The starting design is an antibody Fv modelled against a polymerase beta nucleotidyltransferase domain-containing protein, lying across two helices and neighbouring loops. All structures and outcomes here are computed, and none has been tested experimentally.

Target: MEMIKNREFDEILSDFAKNENAKIFIFGSRARGDNYPASDIDIGILFEPGSADARFKISLIKEKFENSNIPQKVDVVNLNEVSENFKSEIMRDAVPWKG

Starting design: VH: EVQLQQSGPELVKPGASVKMSCKASGYIFTDANMHWVKQKPGQGLEWIGYIIPKRGDTKYNEKFKGKATLTSDKSSSTAYMELSSLTSEDSAVYYCARGKRFGYWGQGTLVTVSA VL: DIVMTQSPATLSVTPGDRVSLSCRASQSIGNNLHWYRQKSHESPRLLIKYASELVSGIPSRFSGSGSGSDFTLSINSVEPEDVGVYYCQNHNSYSTTFGSGTKLEIK

Folding the sequences together gives this model.
């Protein structure tokens, strides 16, 4: 996996991880290692059962990425709410993000 | 309801400095980076740089290093740009814009440098 | 630095025409290309983000396509209010670059 070298990226995810009971994964081309530098950044978030306001929290972190200096599009997926087929595809190659 | 309100037009002499403001409302000021863009009359858009209000970090287009200084005040949700050693080449409209893909723009500040 | 080349410089059209505006990057930028329209005496307005994503509130007659280094903004049926200058823009970790613009005029 090519490492994403951006201080704002790390800060946004670290703040999220500090405040939320959730696991964060990198998936897609960057997790497989077949990405280009300009490729999208695909993030999966798996919330603990019973977590409140997941959709709001996803919306908020998407906005933070959009208002940062991160050049790439950052896609954030709620892994609790995707189809089982899509989740299986994501998790095949997903890599845990450790902040 | 995001708004960026810029300070009024400036008429200044060559060699002077000018400081303009961009007051943000409708969002948490420290959650978004603020960019500045120059547009000379009848010409295109030229990126100057940005500031990260949360920490005060800045990044400049090399062309504007030494010309522009970006600051912000978190307590007033206001970003500032100062232009120094003004020449006629600095006569332009200057915009502030929020985020990396400039979804929100200020109305512009006209700077006219006149001998 | 990335150079963004827009063509044509000026495009004169009749309302109802289908038009295409070109933007070429000097190197591959993936989908990190955004389109703006600037009407006379106004701030630029974001139309398309990430090459093809229409911004909320922008009429559906606008669309974007392309990836890598060649991008197109299309207007399916031009309206008089579409007069203005159209800019493409790329943001990378080092800089932000705008194209030189395409002026859209009504005949």
């Amino acid at each position: 996996m090519e490492m994403i070298k951006n201080r704002e990226f790390d800060e946004i995810l670290s703040d999220f991880a500090k405040n939320e009971n959730a696991k964060i994964f990198i998936f897609g081309s960057r997790a497989r290692g077949d990405n280009y530098p300009a490729s999208d950044i695909d993030i999966g978030i798996l919330f603990e059962p019973g977590s409140a306001d997941a959709r709001f929290k996803i919306s908020l972190i998407k906005e933070k990425f959009e208002n940062s200096n991160i050049p790439q599009k950052v896609d954030v997926v709620n892994l609790n709410e995707v189809s089982e087929n899509f989740k299986s595809e994501i998790m095949r190659d997903a890599v845990p993000w450790k902040g | 309801e995001v708004q960026l309100q810029q300070s009024g037009p400036e008429l200044v002499k060559p060699g002077a400095s000018v400081k303009m403001s961009c007051k943000a409302s409708g969002y948490i000021f420290t959650d978004a980076n603020m960019h500045w863009v120059k547009q000379k009359p009848g010409q295109g858009l030229e990126w100057i740089g940005y500031i990260i209000p949360k920490r005060g970090d800045t990044k400049y287009n090399e062309k504007f290093k030494g010309k522009a200084t970006l600051t912000s005040d978190k307590s007033s949700s206001t970003a500032y740009m100062e232009l120094s050693s003004l020449t006629s080449e600095d006569s332009a409209v200057y915009y502030c814009a929020r985020g990396k893909r400039f979804g929100y723009w200020g109305q512009g500040t006209l700077v006219t440098v006149s001998a | 630095d990335i150079v963004m080349t827009q063509s044509p410089a000026t495009l004169s059209v009749t309302p109802g025409d289908r038009v295409s505006l070109s933007c070429r990057a000097s190197q591959s930028i993936g989908n990190n290309l955004h389109w703006y329209r600037q009407k006379s005496h106004e701030s630029p307005r974001l139309l398309i983000k990430y090459a093809s994503e229409l911004v909320s509130g922008i009429p559906s007659r606008f669309s974007g396509s392309g990836s890598g280094s060649d991008f197109t903004l299309s207007i399916n049926s031009v309206e008089p209010e579409d007069v203005g200058v159209y800019y493409c823009q790329n943001h990378n970790s080092y800089s932000t670059t705008f194209g030189s613009g395409t002026k859209l005029e009504i005949k």

Numbering is sequential along each chain. Binder residues are labelled VH or VL; unlabelled residues are the target's.

VH Asn33 hydrogen-bonds to Glu8 and the Asn67 backbone, while VH Lys54 and VH Arg55 pair with Asp15 and Glu11. VH Lys100 binds the backbone of the loop around Pro71, and VH Arg101 and VL Tyr50 engage Glu66. Each mutant is compared with the template, the best design so far.

## Mutant 1

With VH D57N and VL N92D, the complex is predicted to be less stable. VH Asp57 only grazes Arg7, and asparagine makes no steady contact, perhaps for lack of charge. VL position 92 stays marginal, while VH Tyr50 loses its hydrogen bond to Asn69.

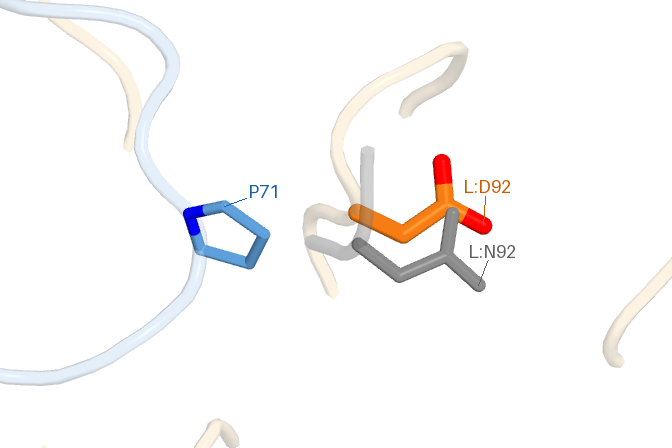
VL N92D beside Pro71, with the old side chain gray, the new one orange and target residues blue. Throughout, dashed lines are the polar contacts of just the one model drawn; only those that persist from model to model count as bonds in the text.

## Mutant 2

VH G99Q, VL N31D and VL N92T versus the template: a large predicted advantage to the template. No reliable pose emerges. VL Asn31 normally hydrogen-bonds to Asp40, which could repel an aspartate, and glutamine may not fit where VH Gly99 sits.

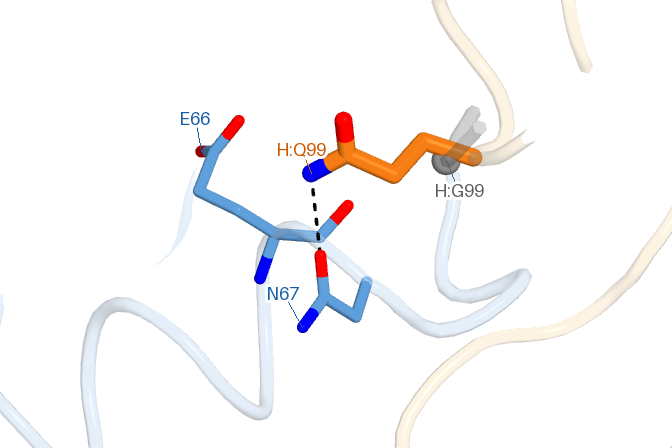
VH G99Q with Glu66 and Asn67.

## Mutant 3

Predicted binding after VH G99I and VL N32F is worse than the template's. VL Phe32 packs against Ala38, Pro71 and Gln72, which asparagine only brushed, but VH Ile99 finds no steady partner. Its branched side chain may disturb CDR-H3.

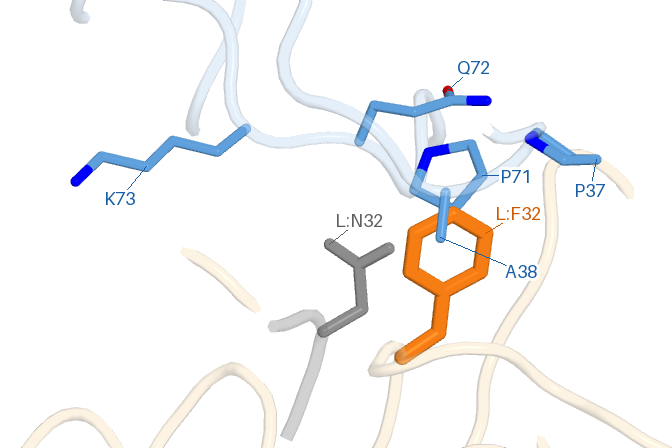
VL N32F with Ala38, Pro71 and Gln72.

## Mutant 4

Grafting VH K54N, VH R101V and VL H91L onto the template greatly loosens its predicted grip. The pose is uncertain. Salt bridges to Asp15 and Glu66 become impossible at these positions, and leucine cannot reproduce VL His91's hydrogen bond to the Asn69 backbone.

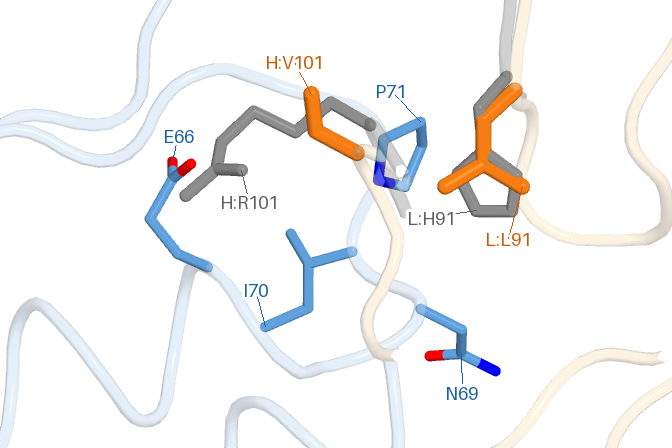
VL H91L and VH R101V with Glu66, Asn69 and Pro71.

## Mutant 5

If the binder acquires VH R55Y, VH R98Y and VL Y50D, the complex should be far less stable. The model cannot place it confidently. Two arginines disappear near glutamates, and aspartate replaces the VL Tyr50 ring beside Glu66, plausibly adding repulsion.

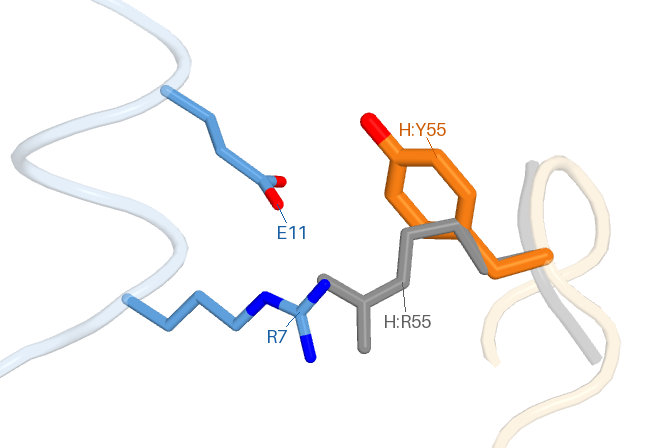
VH R55Y, overlaid on the earlier pose, with Arg7 and Glu11.

## Mutant 6

VH K100M, VL N32K and VL Y50L versus the template: the prediction strongly favors the template. No dependable pose results. Methionine lacks the amine with which VH Lys100 can bind backbone carbonyls, and leucine lacks VL Tyr50's hydroxyl for Glu66; either loss could matter.

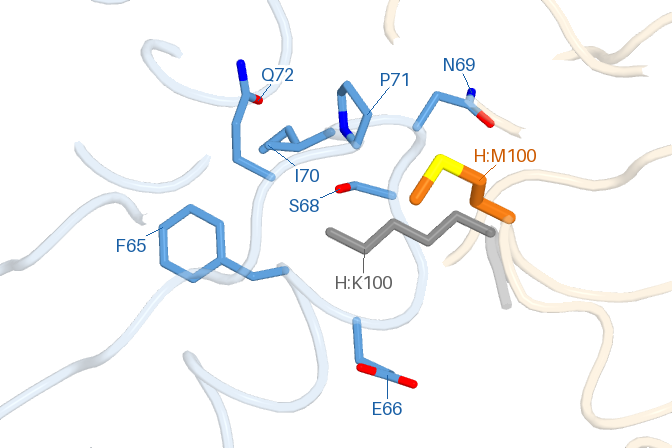
VH K100M with Glu66, Ile70 and Gln72.

## Mutant 7

After VH N33H and VL S93V, modelled binding is far worse. VH His33 keeps asparagine's hydrogen bonds, and VL Val93 gains packing on Pro71. However, VH Ile52 leaves Glu8 and VH Lys54 leaves Asp15, suggesting that local gains come with a shifted fit.

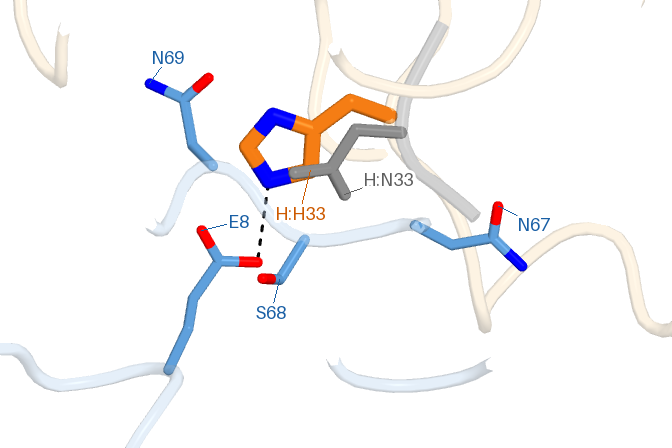
VH N33H with Glu8, Asn67 and Asn69.

## Mutant 8

Adding VH R101V and VL N92D improves the predicted grip. VH Val101 still packs on Glu66, without arginine's salt bridge, and VL Asp92 remains peripheral. VH Asp31 gains a salt bridge to Lys64, and VH Lys100 reaches the Glu66 backbone and Pro71, so the benefit may be indirect. Both mutations enter the template.

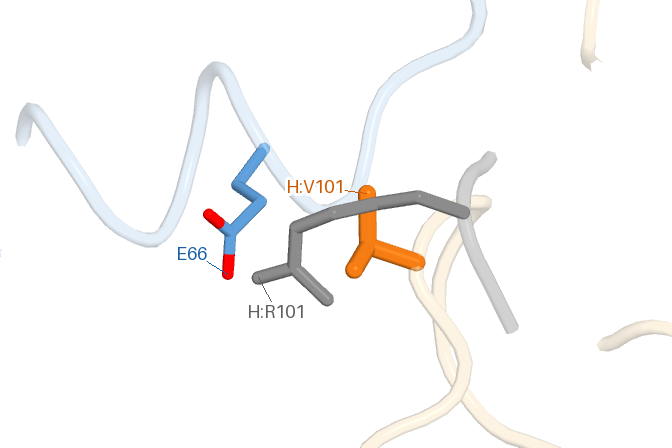
VH R101V with Glu66.

## Mutant 9

With VH R55Y, VL N32I and VL S93R, the complex is expected to be more stable. VH Tyr55 packs on Arg7 and hydrogen-bonds to Glu11, removing a positive charge from beside Arg7. VL Ile32 trades a backbone hydrogen bond for nonpolar packing on Ala38 and Pro71. VL Arg93 extends beyond serine's reach to Lys5 and Asn6. Any could contribute, and all are kept.

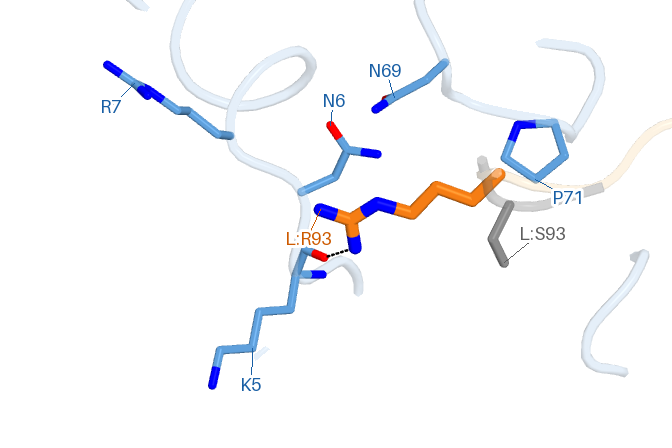
VL S93R with Lys5, Asn6, Asn69 and Pro71.

## Mutant 10

VL I32S and VL R93Y versus the template: predicted advantage to the template. VL Ser32 hydrogen-bonds to the Pro71 backbone but gives up isoleucine's packing. VL Tyr93 packs broadly and bonds to Gln72 instead of Lys5. The new polar contacts apparently do not repay the losses.

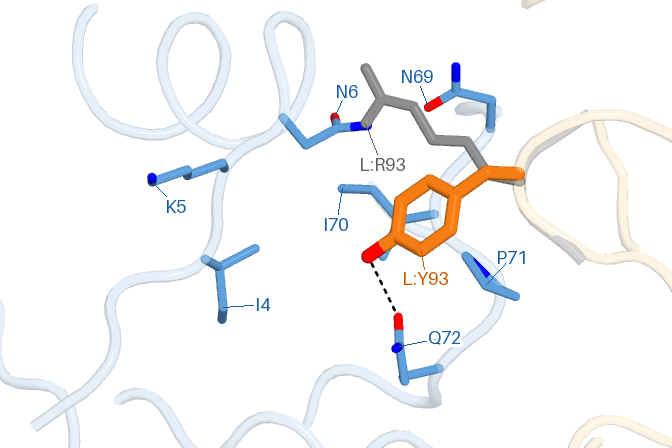
VL R93Y with Lys5, Asn6, Pro71 and Gln72.

## Mutant 11

Binding after VH K100D and VL K49R is computed to be far worse. VL Arg49 preserves the framework lysine's salt bridge to Glu66. VH Asp100, however, loses lysine's hydrogen bonds to the Phe65, Glu66 and Ile70 backbone. This is the likelier cause, since carbonyl oxygens need a donor and repel a carboxylate.

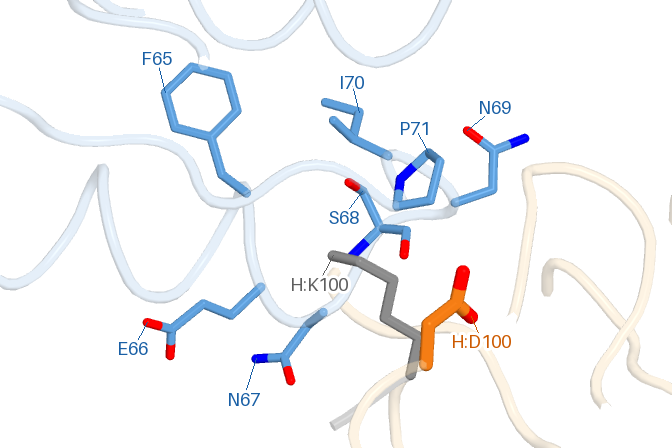
VH K100D with Phe65, Glu66 and Ile70.

## Mutant 12

Introducing VH R98L and VL Y50Q sharply weakens the predicted grip. No convincing pose is found. Leucine cannot form the salt bridge VH Arg98 now makes with Glu63, and glutamine lacks the flat ring VL Tyr50 rests on Gln72 and Lys73.

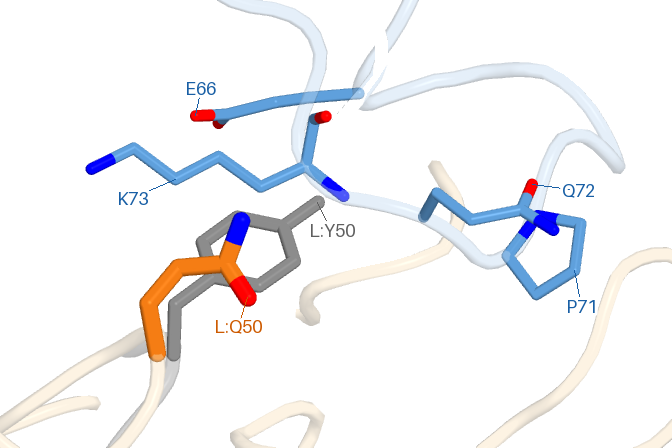
VL Y50Q, overlaid on the earlier pose, with Gln72 and Lys73.

## Mutant 13

Given VH D57S, VL K49I and VL D92V, the complex should be much less stable. VL Ile49 loses lysine's salt bridge to Glu66, and VH Lys100 releases that residue's backbone. The other two positions contribute little direct contact, so leaving Glu66 unpaired is the leading suspect.

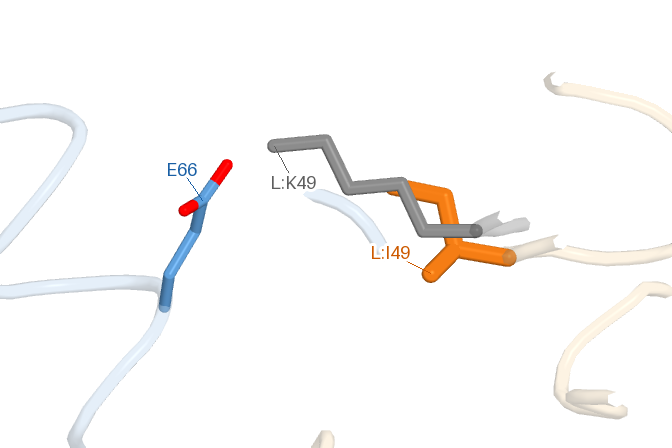
VL K49I with Glu66.

## Mutant 14

VH Y50K and VH K54I versus the template: the template leads widely in predicted binding. VH Lys50 gains a hydrogen bond to Asn69, but VH Ile54 abandons Glu11 and Asp15, an acidic patch probably unsuited to a hydrocarbon. VH Asn33 also loses its bonds to Glu8 and Asn67.

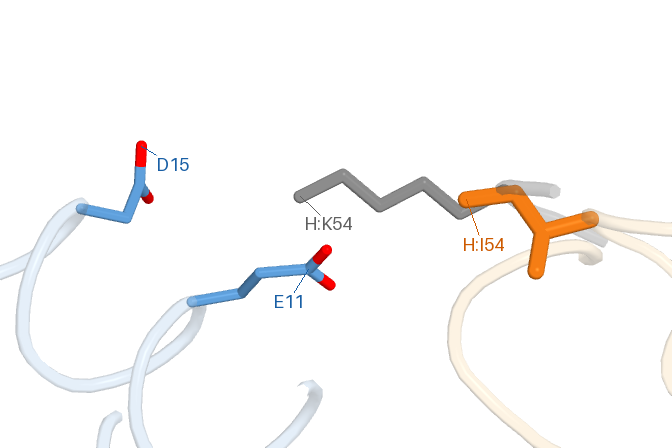
VH K54I with Glu11 and Asp15.

## Mutant 15

Expected binding after VH N33I, VL K49D and VL Y50F is far below the template's. The pose is unresolved. Isoleucine's side chain cannot hydrogen-bond to Glu8, and VL Asp49 would face Glu66 with like charge, obscuring any effect of losing the tyrosine hydroxyl.

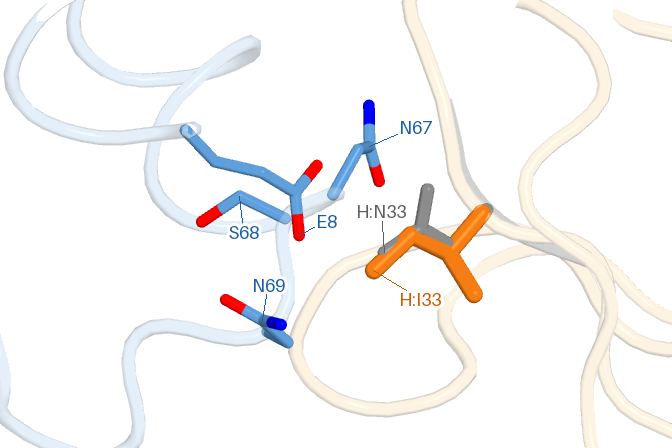
VH N33I, overlaid on the earlier pose, with Glu8 and Asn67.

## Mutant 16

Grafting on VH R98S and VL R93F greatly loosens the modelled grip. Serine gives up the Glu63 salt bridge, and VL Phe93 packs on Pro71 but loses arginine's bond to Lys5. Removing two positive charges may be costly against this largely acidic surface.

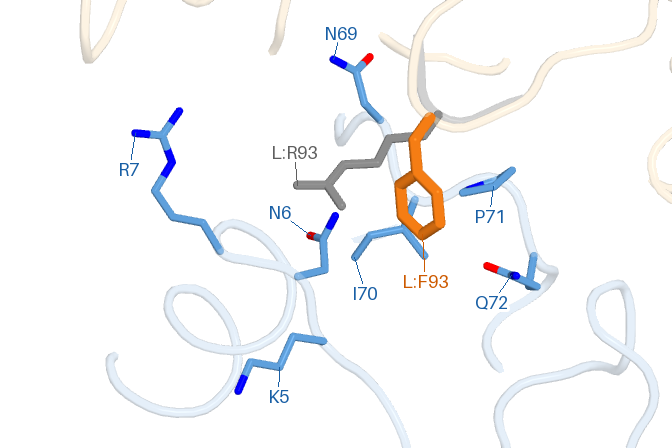
VL R93F with Lys5, Asn6 and Pro71.

## Mutant 17

With VH G99N, VL H91W and VL D92V, the complex is predicted to be far less stable. VH Asn99 and VL Trp91 add hydrogen bonds to Asn67 and Asn69, while VL Val92 stays marginal. Yet salt bridges to Asp15, Glu63 and Lys64 vanish, perhaps because the added bulk displaces the binder.

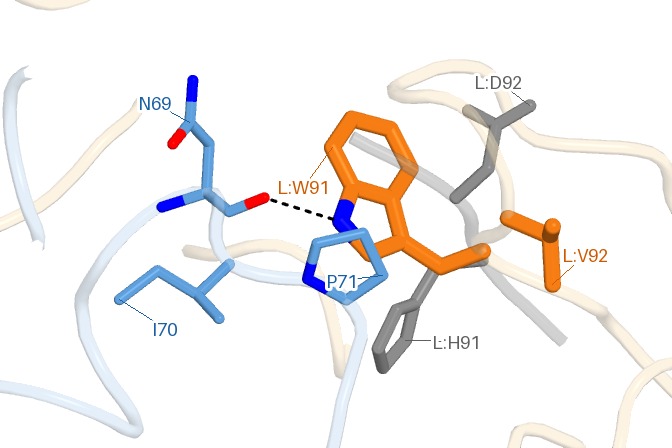
VL H91W and VL D92V with Asn69, Ile70 and Pro71.

## Mutant 18

VH K54R and VL Y94D versus the template: predicted advantage to the mutant. VH Arg54 stays positive but only grazes lysine's partners, Glu11 and Asp15, and VL position 94 has no steady contact before or after. VH Tyr50 regains its hold on Asn69, while VL Arg93 releases Lys5 and Asn6. These contacts do not clearly explain the gain. Both mutations are kept.

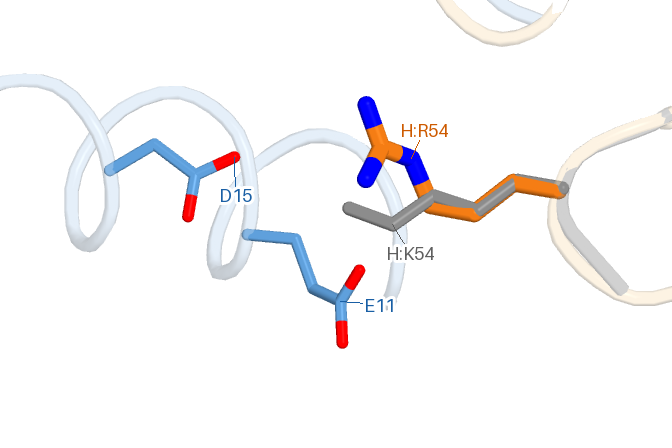
VH K54R with Glu11 and Asp15.

## What the predictions favor

Mutant 18 is the best design, with a confidently modelled interface and far better predicted binding than the start. It carries VH K54R, R55Y and R101V, and VL N32I, N92D, S93R and Y94D.

Final design: VH: EVQLQQSGPELVKPGASVKMSCKASGYIFTDANMHWVKQKPGQGLEWIGYIIPRYGDTKYNEKFKGKATLTSDKSSSTAYMELSSLTSEDSAVYYCARGKVFGYWGQGTLVTVSA VL: DIVMTQSPATLSVTPGDRVSLSCRASQSIGNILHWYRQKSHESPRLLIKYASELVSGIPSRFSGSGSGSDFTLSINSVEPEDVGVYYCQNHDRDSTTFGSGTKLEIK

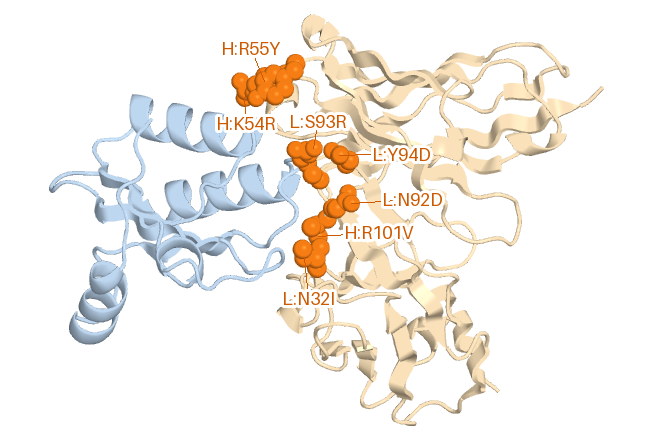
The final complex, target pale blue and binder pale orange, with side chains that differ from the start as orange spheres.

Every mutant combines mutations, so preferences at single positions are inferences. The predictions favor VH Lys100 donating hydrogen bonds to the backbone from Phe65 to Ile70, flanked by positive VH Arg98 for Glu63 and VL Lys49 for Glu66. Around Pro71 they favor packing from nonpolar VL Ile32, VL His91 and long VL Arg93, with VL Tyr50's ring on Gln72 and Lys73.

On the helix bearing Glu8, they favor compact, polar VH Asn33, aromatic VH Tyr55 over Arg7 and Glu11, and a positive residue at VH position 54. They disfavor acids facing Asp40, Glu66 or backbone carbonyls, anything larger than glycine at VH position 99, and new contacts gained at the expense of several established ones.